Student: The target is a YlxR family protein from Candidatus Fimimonas: MKNKIPQRMCVSCRNMFPKNQLVRLVATESGVKVDGTGKMSGRGVYLCKNRQCIQRAAKNKGFERAHGFAVTEQLQQELEKLIEK

The starting antibody Fv, numbered sequentially along each chain, is: VH: DVQLQESGPSLVKPSQTLSLTCSVTGDSISRGVWSWIRKFPGNRLEYMGYVNFGGITYYNPSLKSRISITRDTSKNQYYLDLNSVTTEDTATYYCANLAMNYWGQGTLVTVSA VL: DIVLTQSPATLSVTPGNSVSLSCRASQSVLSFVHWYQQKSHESPRLLIKAFGVRASGIPSRFSGSGSGTDFTLSINSVETEDFGMYFCQQGLDDPFTFGGGTKLEIK

Computed backbone of the complex, before any changes:
């Protein structure tokens, strides 16, 4: 997409951001992965690079039911390493 | 734009099943998460539950034995069934998406003998 | 369930004045409080999303603030179209819960 970056909603805060400012999580056959390229196939959700949005994704009891995968403790730690101070 | 509209009876007798339809236009229900919310007399709102893009449901524990949410993707509709109603189920019922930025107009359902 | 307590229950105001509506959660909801307006015979309208971000089409006189357990909706220079009910809602965890509402009415 030349000159236009699509907007996506952060699943935790419901705010819209340019896609390149978000982290994409993708459910795969081998589990959930951080999609660093934006090119992975599968259903994905987007999160702000924000500790609270990541915490909400991990703490929300219904997240897996609503979105089809869980934000495990390991995945949460991986996501938090992506946060800039 | 996404539009939601509730339909169904306005009067239901105690012990019967309350059944409502939400018709969605402007988006496919197979791509989202779709909710039911109700507002009691006295302005108390209660989140009832949802159905997701894969047909998986969540029900508020306060209702879990009586509530069923289903969908028909070919009609782009989803449904609420609430069993064994009492007068305490009198409320305005709304459909909404999970983000609750799109709401239906609401339908008042009165439960009365 | 996370309980949200709104105060005051009713707030009388002369148009042109500013008001603040309170929402207090029984436990931390981080910044995940949303605000809705509901006028008579209308469905709820999303005003403010998490982090105090206005929803699309909401006038700048509406603002949200707070985190943790204490949240505020501020309306700067209330207009006659603003009278009605205001609800907060926590979006941290299931079941999502709403406050009991604040009625904003003309003084």
């Amino acid at each position: 997409m030349k000159n236009k970056i699509p907007q996506r909603m952060c699943v935790s805060c419901r705010n819209m951001f340019p896609k390149n400012q978000l982290v994409r999580l993708v459910a795969t056959e081998s589990g959930v992965k951080v999609d660093g390229t934006g090119k992975m196939s599968g259903r994905g959700v987007y999160l702000c690079k924000n500790r609270q949005c990541i915490q909400r994704a991990a703490k929300n009891k219904g997240f897996e039911r609503a979105h089809g995968f869980a934000v495990t403790e390991q995945l949460q730690q991986e996501l938090e390493k992506l946060i800039e101070k | 734009d996404v539009q939601l509209q509730e339909s169904g009876p306005s009067l239901v007798k105690p012990s019967q099943t309350l059944s409502l339809t939400c018709s969605v236009t402007g988006d496919s229900i197979s791509r989202g998460v779709w909710s039911w919310i109700r507002k009691f007399p006295g302005n108390r709102l209660e989140y009832m539950g949802y159905v997701n893009f894969g047909g998986i449901t969540y029900y508020n524990p306060s209702l879990k034995s009586r509530i069923s949410i289903t969908r028909d993707t070919s009609k782009n509709q989803y449904y609420l069934d609430l069993n064994s109603v009492t007068t305490e189920d009198t409320a305005t019922y709304y459909c909404a998406n999970l983000a609750m930025n799109y709401w239906g107009q609401g339908t008042l359902v009165t439960v009365s003998a | 369930d996370i309980v949200l307590t709104q105060s005051p229950a009713t707030l009388s105001v002369t148009p042109g004045n500013s008001v603040s509506l309170s929402c207090r959660a029984s436990q931390s909801v981080l910044s995940f409080v949303h605000w809705y307006q509901q006028k008579s015979h209308e469905s709820p309208r999303l005003l403010i999303k998490a982090f105090g971000v206005r929803a699309s089409g909401i006038p700048s006189r509406f603002s949200g603030s707070g985190s943790g357990t204490d949240f505020t909706l501020s309306i700067n220079s209330v207009e006659t179209e603003d009278f009605g009910m205001y609800f907060c809602q926590q979006g941290l965890d299931d079941p999502f819960t709403f406050g009991g509402g604040t009625k904003l009415e003309i003084k």

Tutor: Every structure here, and every gain, loss or lack of change, is computed rather than measured.

Student: What happens with light-chain Phe32 to Ser?

Tutor: Predicted affinity decreases sharply. In CDR-L1, the phenyl ring rests against target Ser12, Cys13, Gln52, Cys53 and Arg56. With serine, the antibody cannot be placed reliably on the target, which suggests that the ring anchors this patch.

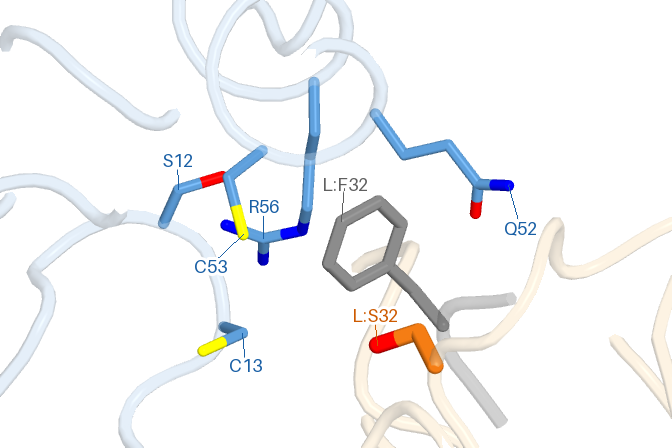
Light-chain Phe32 (gray) to Ser (orange), with target Ser12, Cys13, Gln52, Cys53 and Arg56 in blue. In every panel, a dashed line is a polar contact in that particular model; the text goes by what most predictions agree on, which may be fewer bonds.

Student: And light-chain Phe32 to Val with light-chain Leu92 to Pro?

Tutor: This candidate is far inferior by the score, again without a dependable binding arrangement. Valine lacks the ring's reach, while proline may distort CDR-L3, where Leu92 lies against target Arg56 and its backbone hydrogen-bonds to target Asn60. Either substitution could be responsible.

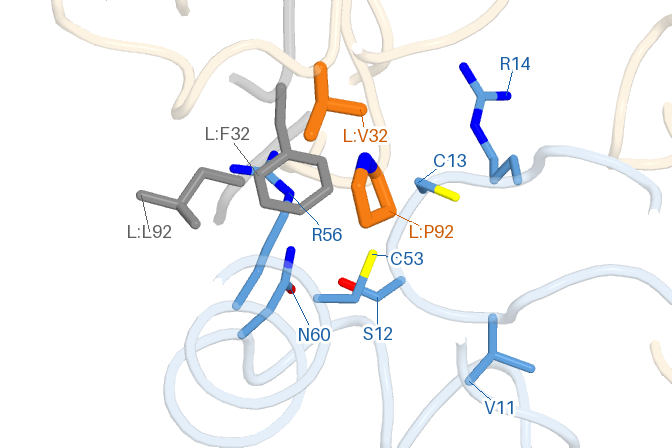
Light-chain Phe32 to Val and Leu92 to Pro, near target Cys13, Cys53, Arg56 and Asn60.

Student: What about heavy-chain Ser30 to Gly?

Tutor: Predicted affinity is essentially unchanged. Neither residue makes lasting contact with the target from this CDR-H1 position, and the starting design remains the baseline.

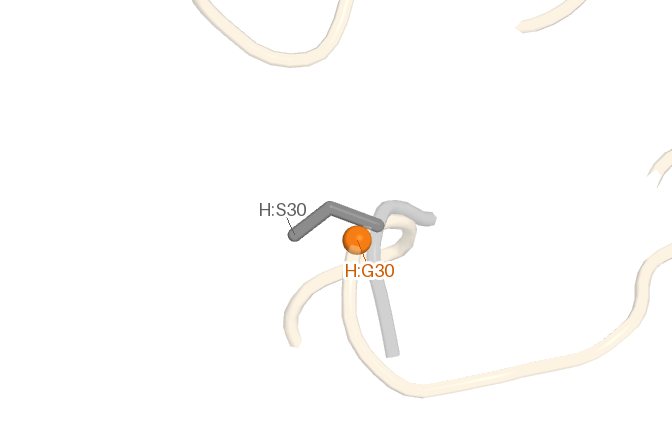
Heavy-chain Ser30 to Gly, with no target residue near enough to show.

Student: How does heavy-chain Ile56 to Val fare with light-chain Asp94 to Glu?

Tutor: The modelled interaction gets stronger, and both substitutions enter the baseline. Light-chain Asp94 only grazes target Asn60 and Gly62, whereas the longer glutamate hydrogen-bonds to Asn60. Light-chain His34 also gains a hydrogen bond to target Arg14. Valine makes less contact with target Arg65 than isoleucine does, so glutamate's reach is a plausible explanation, though neither substitution is tested alone.

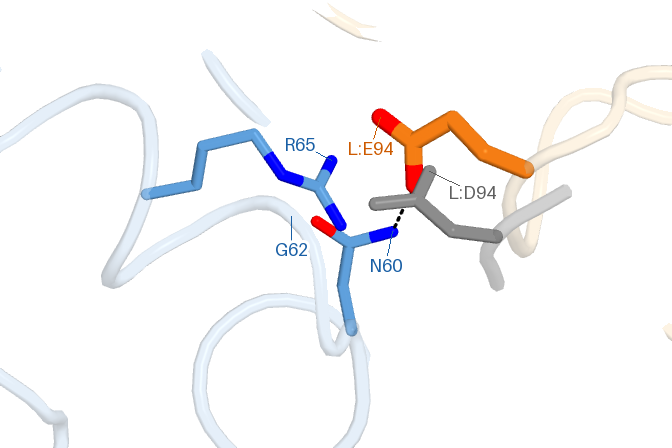
Light-chain Asp94 to Glu, beside target Asn60, Gly62 and Arg65.

Student: What does light-chain Leu92 to Tyr do?

Tutor: It leaves the score about level and is not kept. The backbone hydrogen bonds to target Arg56 and Asn60 persist, but leucine's packing against Arg56 goes. Among other shifts, light-chain Glu94 trades its bond to target Asn60 for a salt bridge with target Arg65, so gains and losses may cancel.

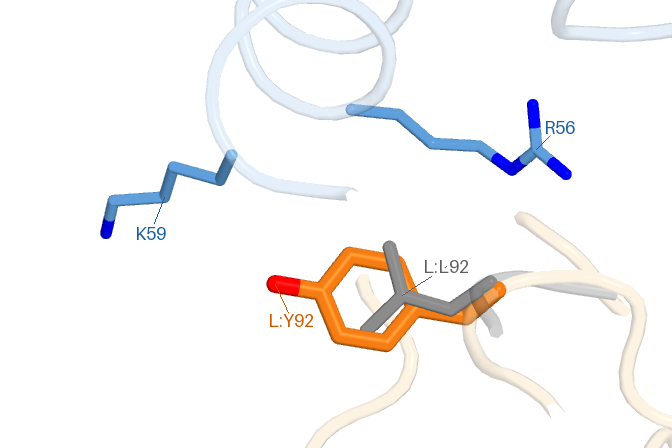
Light-chain Leu92 to Tyr, with target Arg56 and Lys59.

Student: And heavy-chain Thr57 to Leu plus light-chain Leu30 to Ala?

Tutor: Predicted binding hardly changes, so the baseline stands. Either residue at heavy-chain 57 only brushes target Arg65. Light-chain Ala30 sits against target Gln52, which leucine merely skims in this baseline, so a large side chain seems unnecessary there.

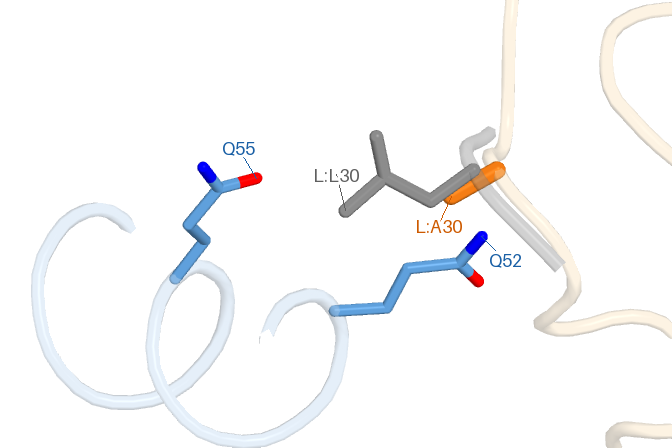
Light-chain Leu30 to Ala, near target Gln52 and Gln55.

Student: What comes of heavy-chain Val56 to Leu with light-chain Phe51 to Trp?

Tutor: The pair is predicted to impair binding severely. Phe51, in CDR-L2, contacts target Cys13, Asn50, Gln52 and Cys53, and tryptophan loses Cys53. Heavy-chain 56 stays at the fringe of target Arg65. The larger ring may fit poorly, but these modest contact changes do not explain so large a drop.

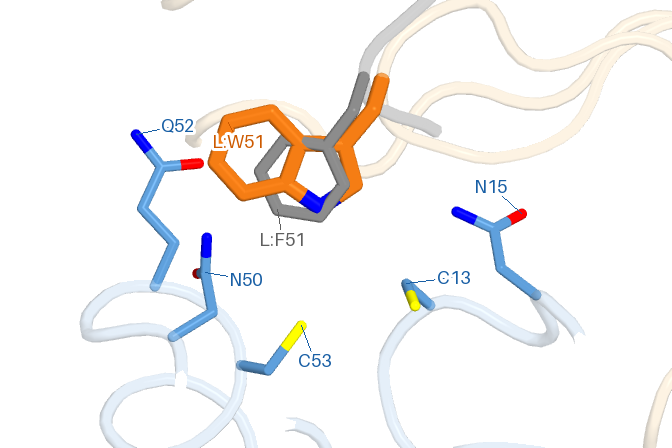
Light-chain Phe51 to Trp, among target Cys13, Asn15, Asn50, Gln52 and Cys53.

Student: Suppose heavy-chain Tyr50 to Gln accompanies light-chain Phe32 to Ser?

Tutor: The modelled interaction gets much weaker, and no trustworthy complex emerges. Heavy-chain Tyr50 has only glancing contact with target Gly62, Arg65 and Ala66 here. Losing the light-chain ring is already very damaging alone, so this says little about glutamine.

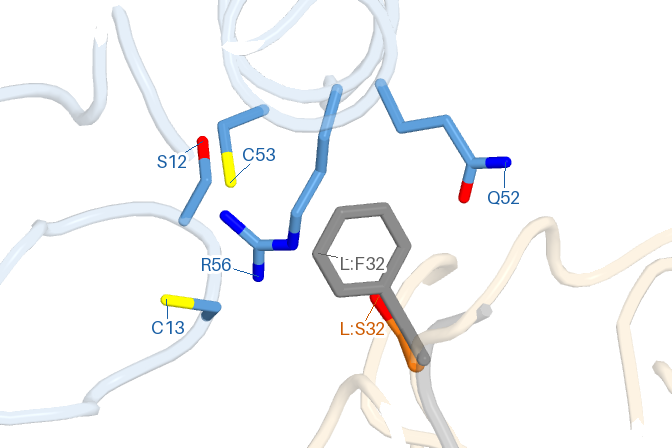
Light-chain Phe32 to Ser, overlaid on the earlier design's pose, with target Ser12, Cys13, Gln52, Cys53 and Arg56.

Student: What about light-chain Gly91 to Asp?

Tutor: Predicted affinity increases, making this the baseline. The backbone hydrogen bond to target Arg56 remains, and the new carboxylate forms salt bridges with target Arg14 and Arg56. Other contacts shift too, with light-chain Glu94 moving from target Asn60 to Arg65. This lone substitution earns the credit, probably because it places negative charge between the arginines.

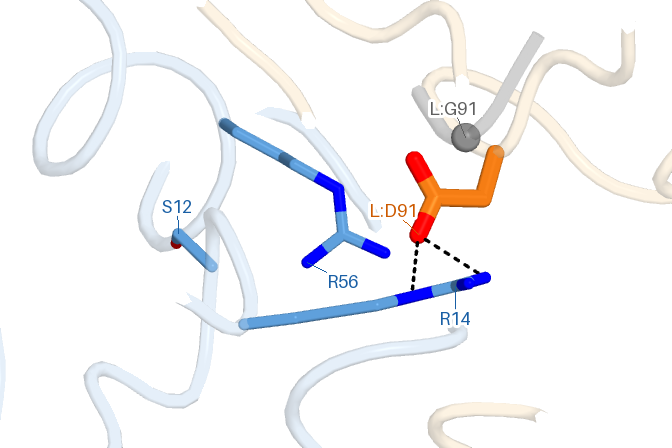
Light-chain Gly91 to Asp, with target Ser12, Arg14 and Arg56.

Student: How do light-chain Ser31 to Tyr and Lys49 to Arg do together?

Tutor: They are inferior by the score. Tyrosine leans against target Gln52 but gives up serine's hydrogen bonds to it. At framework position 49, arginine keeps lysine's contacts with target Arg14 and Asn15, while heavy-chain Ala99 loses its backbone bond to Arg14. Lost hydrogen bonds may be the cost, though the two effects cannot be separated.

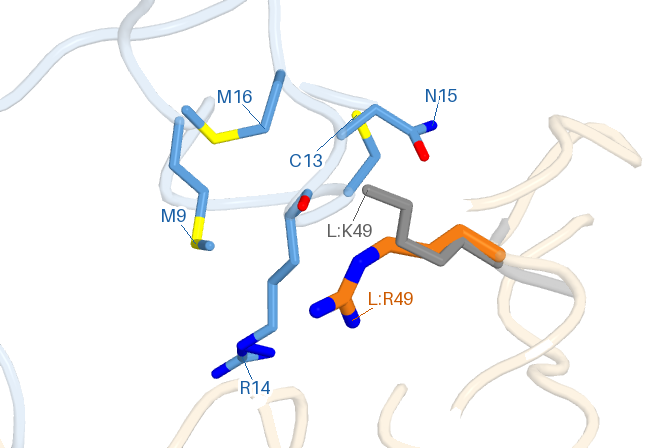
Light-chain Lys49 to Arg, near target Met9, Arg14 and Asn15.

Student: And heavy-chain Ala99 to Glu with light-chain Leu92 to Tyr?

Tutor: This candidate is predicted to improve binding, and both substitutions join the baseline. In CDR-H3, glutamate exchanges alanine's contacts with target Arg14 for a hydrogen bond to target His67. Tyrosine lies along target Arg56 and Lys59, keeping the backbone bond to Asn60. Since tyrosine alone is neutral in an earlier baseline, the gain may come from glutamate or from the combination.

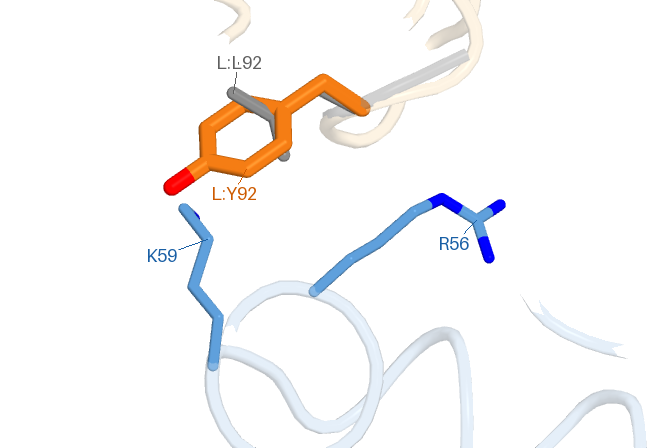
Light-chain Leu92 to Tyr, beside target Arg56 and Lys59.

Student: What follows from heavy-chain Glu99 to Tyr with light-chain Phe51 to His?

Tutor: The modelled interaction gets weaker. Tyrosine reaches target Met9 and Arg14 but loses the hydrogen bond to target His67. Histidine, smaller and more polar than phenylalanine, no longer contacts target Asn50. Either loss could contribute.

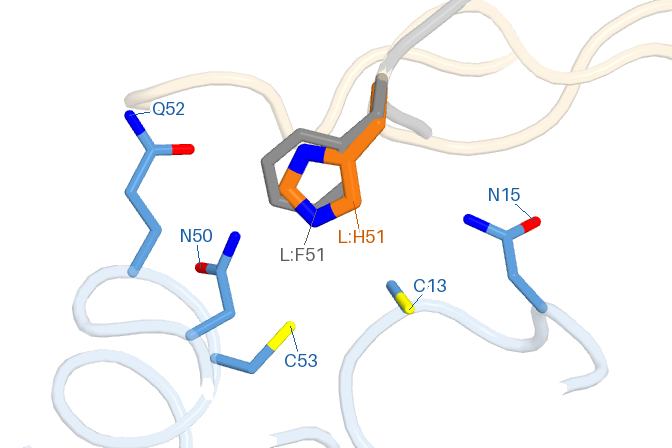
Light-chain Phe51 to His, among target Cys13, Asn15, Asn50, Gln52 and Cys53.

Student: What does light-chain Leu30 to Asp do?

Tutor: Predicted affinity decreases greatly, despite a new salt bridge with target Lys59. Leucine's contact with target Gln52 disappears, as do the backbone hydrogen bonds from light-chain Ser31 to Gln52 and from heavy-chain Leu98 to target Arg14. Alanine is tolerated here in an earlier pair, so the trouble is probably the charge shifting the interface more than the lost bulk.

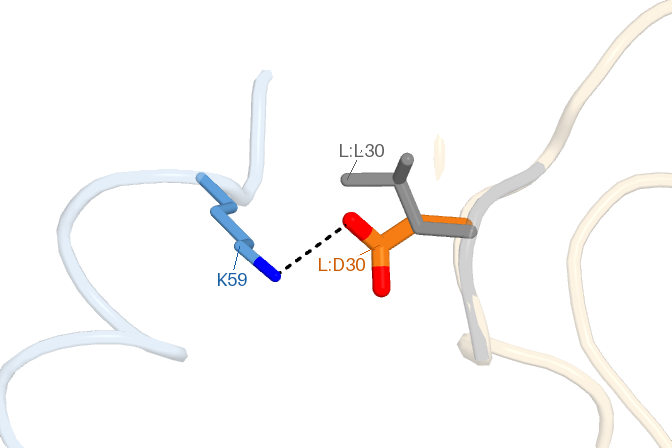
Light-chain Leu30 to Asp near target Lys59, with the old binder overlaid on the new pose.

Student: How about heavy-chain Glu99 to Met with light-chain Asp91 to Gly?

Tutor: That candidate is far inferior by the score. Glycine removes the salt bridges with target Arg14 and Arg56, and methionine swaps the bond to target His67 for packing against target Met9 and Arg14. Nonpolar contact seems a poor replacement for these two acids on a basic surface.

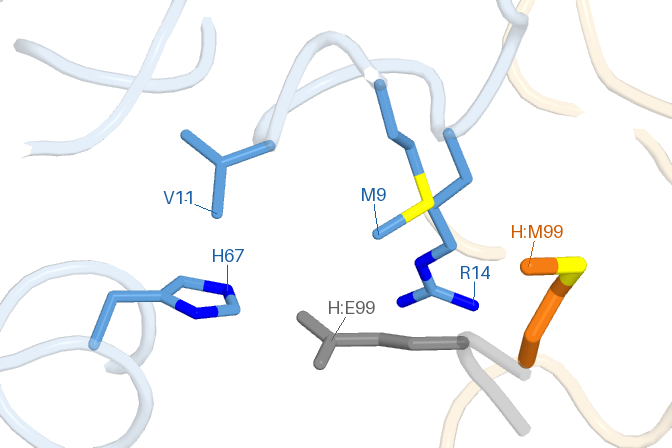
Heavy-chain Glu99 to Met, with target Met9, Val11, Arg14 and His67.

Student: And heavy-chain Leu98 to Trp?

Tutor: It is predicted to impair binding. Tryptophan retains the backbone bond to target Arg14 and adds packing against Arg14 and His67, but heavy-chain Glu99 loses its hydrogen bond to that histidine. The bulky ring may displace a more useful polar contact.

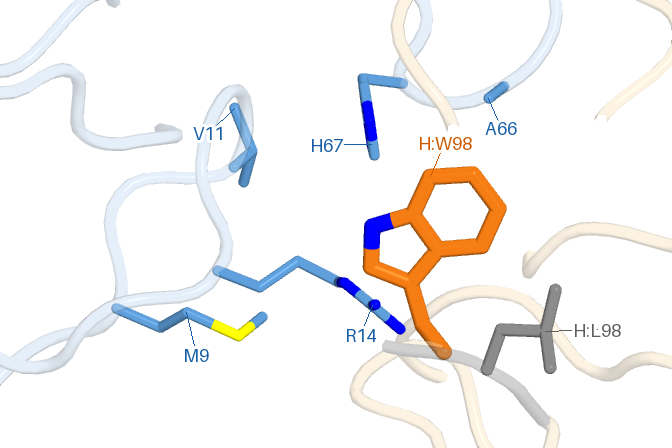
Heavy-chain Leu98 to Trp, near target Arg14, Ala66 and His67.

Student: What happens with heavy-chain Phe53 to Tyr and light-chain Phe32 to Tyr?

Tutor: The modelled interaction gets much weaker. Both rings keep their neighbours and add hydrogen bonds, heavy-chain Tyr53 to target Arg43 and His67, and light-chain Tyr32 to target Ser12, Gln52 and Cys53. However, heavy-chain Glu99 loses its bond to target His67, and packing is lost elsewhere at target Arg65 and Cys13. Accommodating the hydroxyls may cost more than their bonds return, though neither is tested separately.

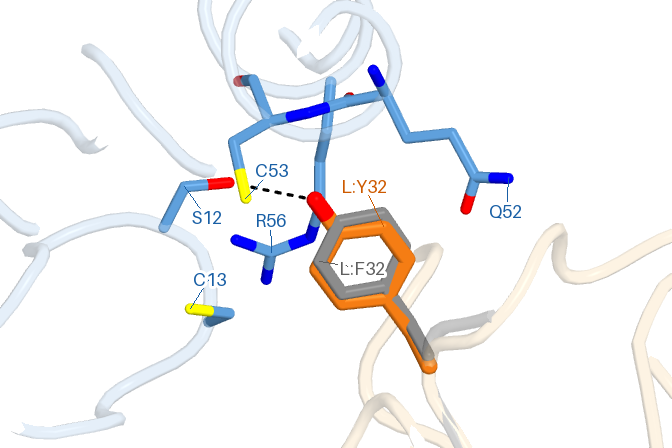
Light-chain Phe32 to Tyr, with target Ser12, Cys13, Gln52, Cys53 and Arg56.

Student: What about heavy-chain Tyr50 to Gly?

Tutor: Predicted affinity decreases. In this baseline, the CDR-H2 tyrosine rests against target Arg65 and Ala66 and hydrogen-bonds to the Ala66 backbone. Glycine sustains none of that, and heavy-chain Asn52 also loses its bond to Ala66, suggesting that the ring supports neighbouring contacts.

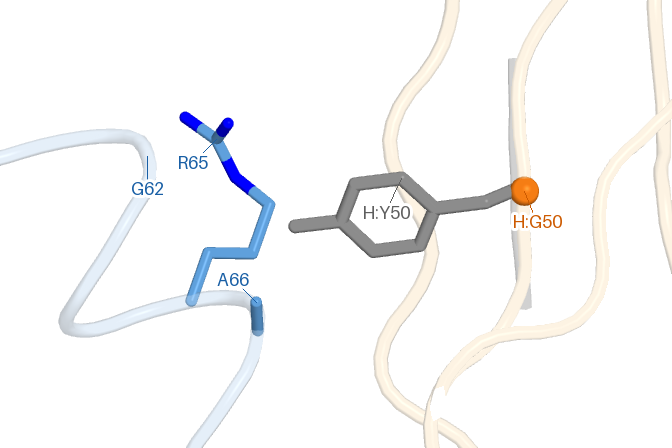
Heavy-chain Tyr50 to Gly, beside target Gly62, Arg65 and Ala66.

Student: Which design is best overall?

Tutor: The baseline carrying heavy-chain Ile56 to Val and Ala99 to Glu, with light-chain Gly91 to Asp, Leu92 to Tyr and Asp94 to Glu. It is far superior to the start by the score, and its interface is predicted with confidence. Its sequence is: VH: DVQLQESGPSLVKPSQTLSLTCSVTGDSISRGVWSWIRKFPGNRLEYMGYVNFGGVTYYNPSLKSRISITRDTSKNQYYLDLNSVTTEDTATYYCANLEMNYWGQGTLVTVSA VL: DIVLTQSPATLSVTPGNSVSLSCRASQSVLSFVHWYQQKSHESPRLLIKAFGVRASGIPSRFSGSGSGTDFTLSINSVETEDFGMYFCQQDYDEPFTFGGGTKLEIK

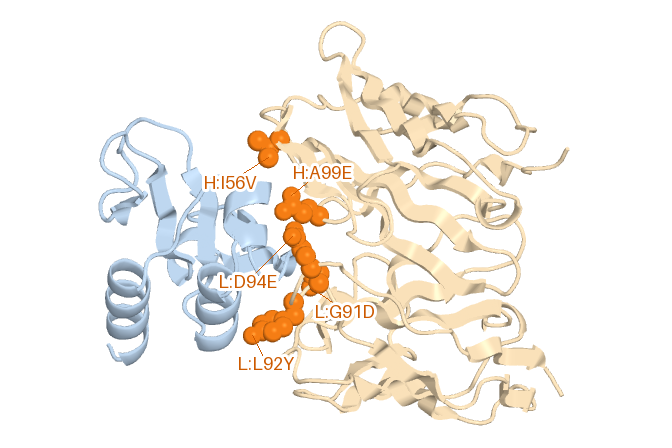
The whole final complex, with the target pale blue, the binder pale orange and the substituted side chains as orange spheres.

Student: So what does this target want from a binder?

Tutor: The predictions favor well-placed acids facing its basic surface. The clearest case is light-chain Asp91, between target Arg14 and Arg56. Light-chain Glu94 at target Arg65 and heavy-chain Glu99 at target His67 fit the pattern, although each arrives with a second substitution.

They also favor phenylalanine at light-chain 32 and probably 51, covering target Cys13, Gln52 and Cys53, and tyrosine at heavy-chain 50 against target Arg65 and Ala66. A small hydrogen-bonding residue appears to suit light-chain 31.

They disfavor stripping away the ring at light-chain 32 or heavy-chain 50, an acid at light-chain 30, and tryptophan at heavy-chain 98. Candidates that make the interface phenylalanines larger or more polar also fare worse, though that evidence comes from paired substitutions. A new salt bridge or hydrogen bond is best judged alongside the contacts it displaces.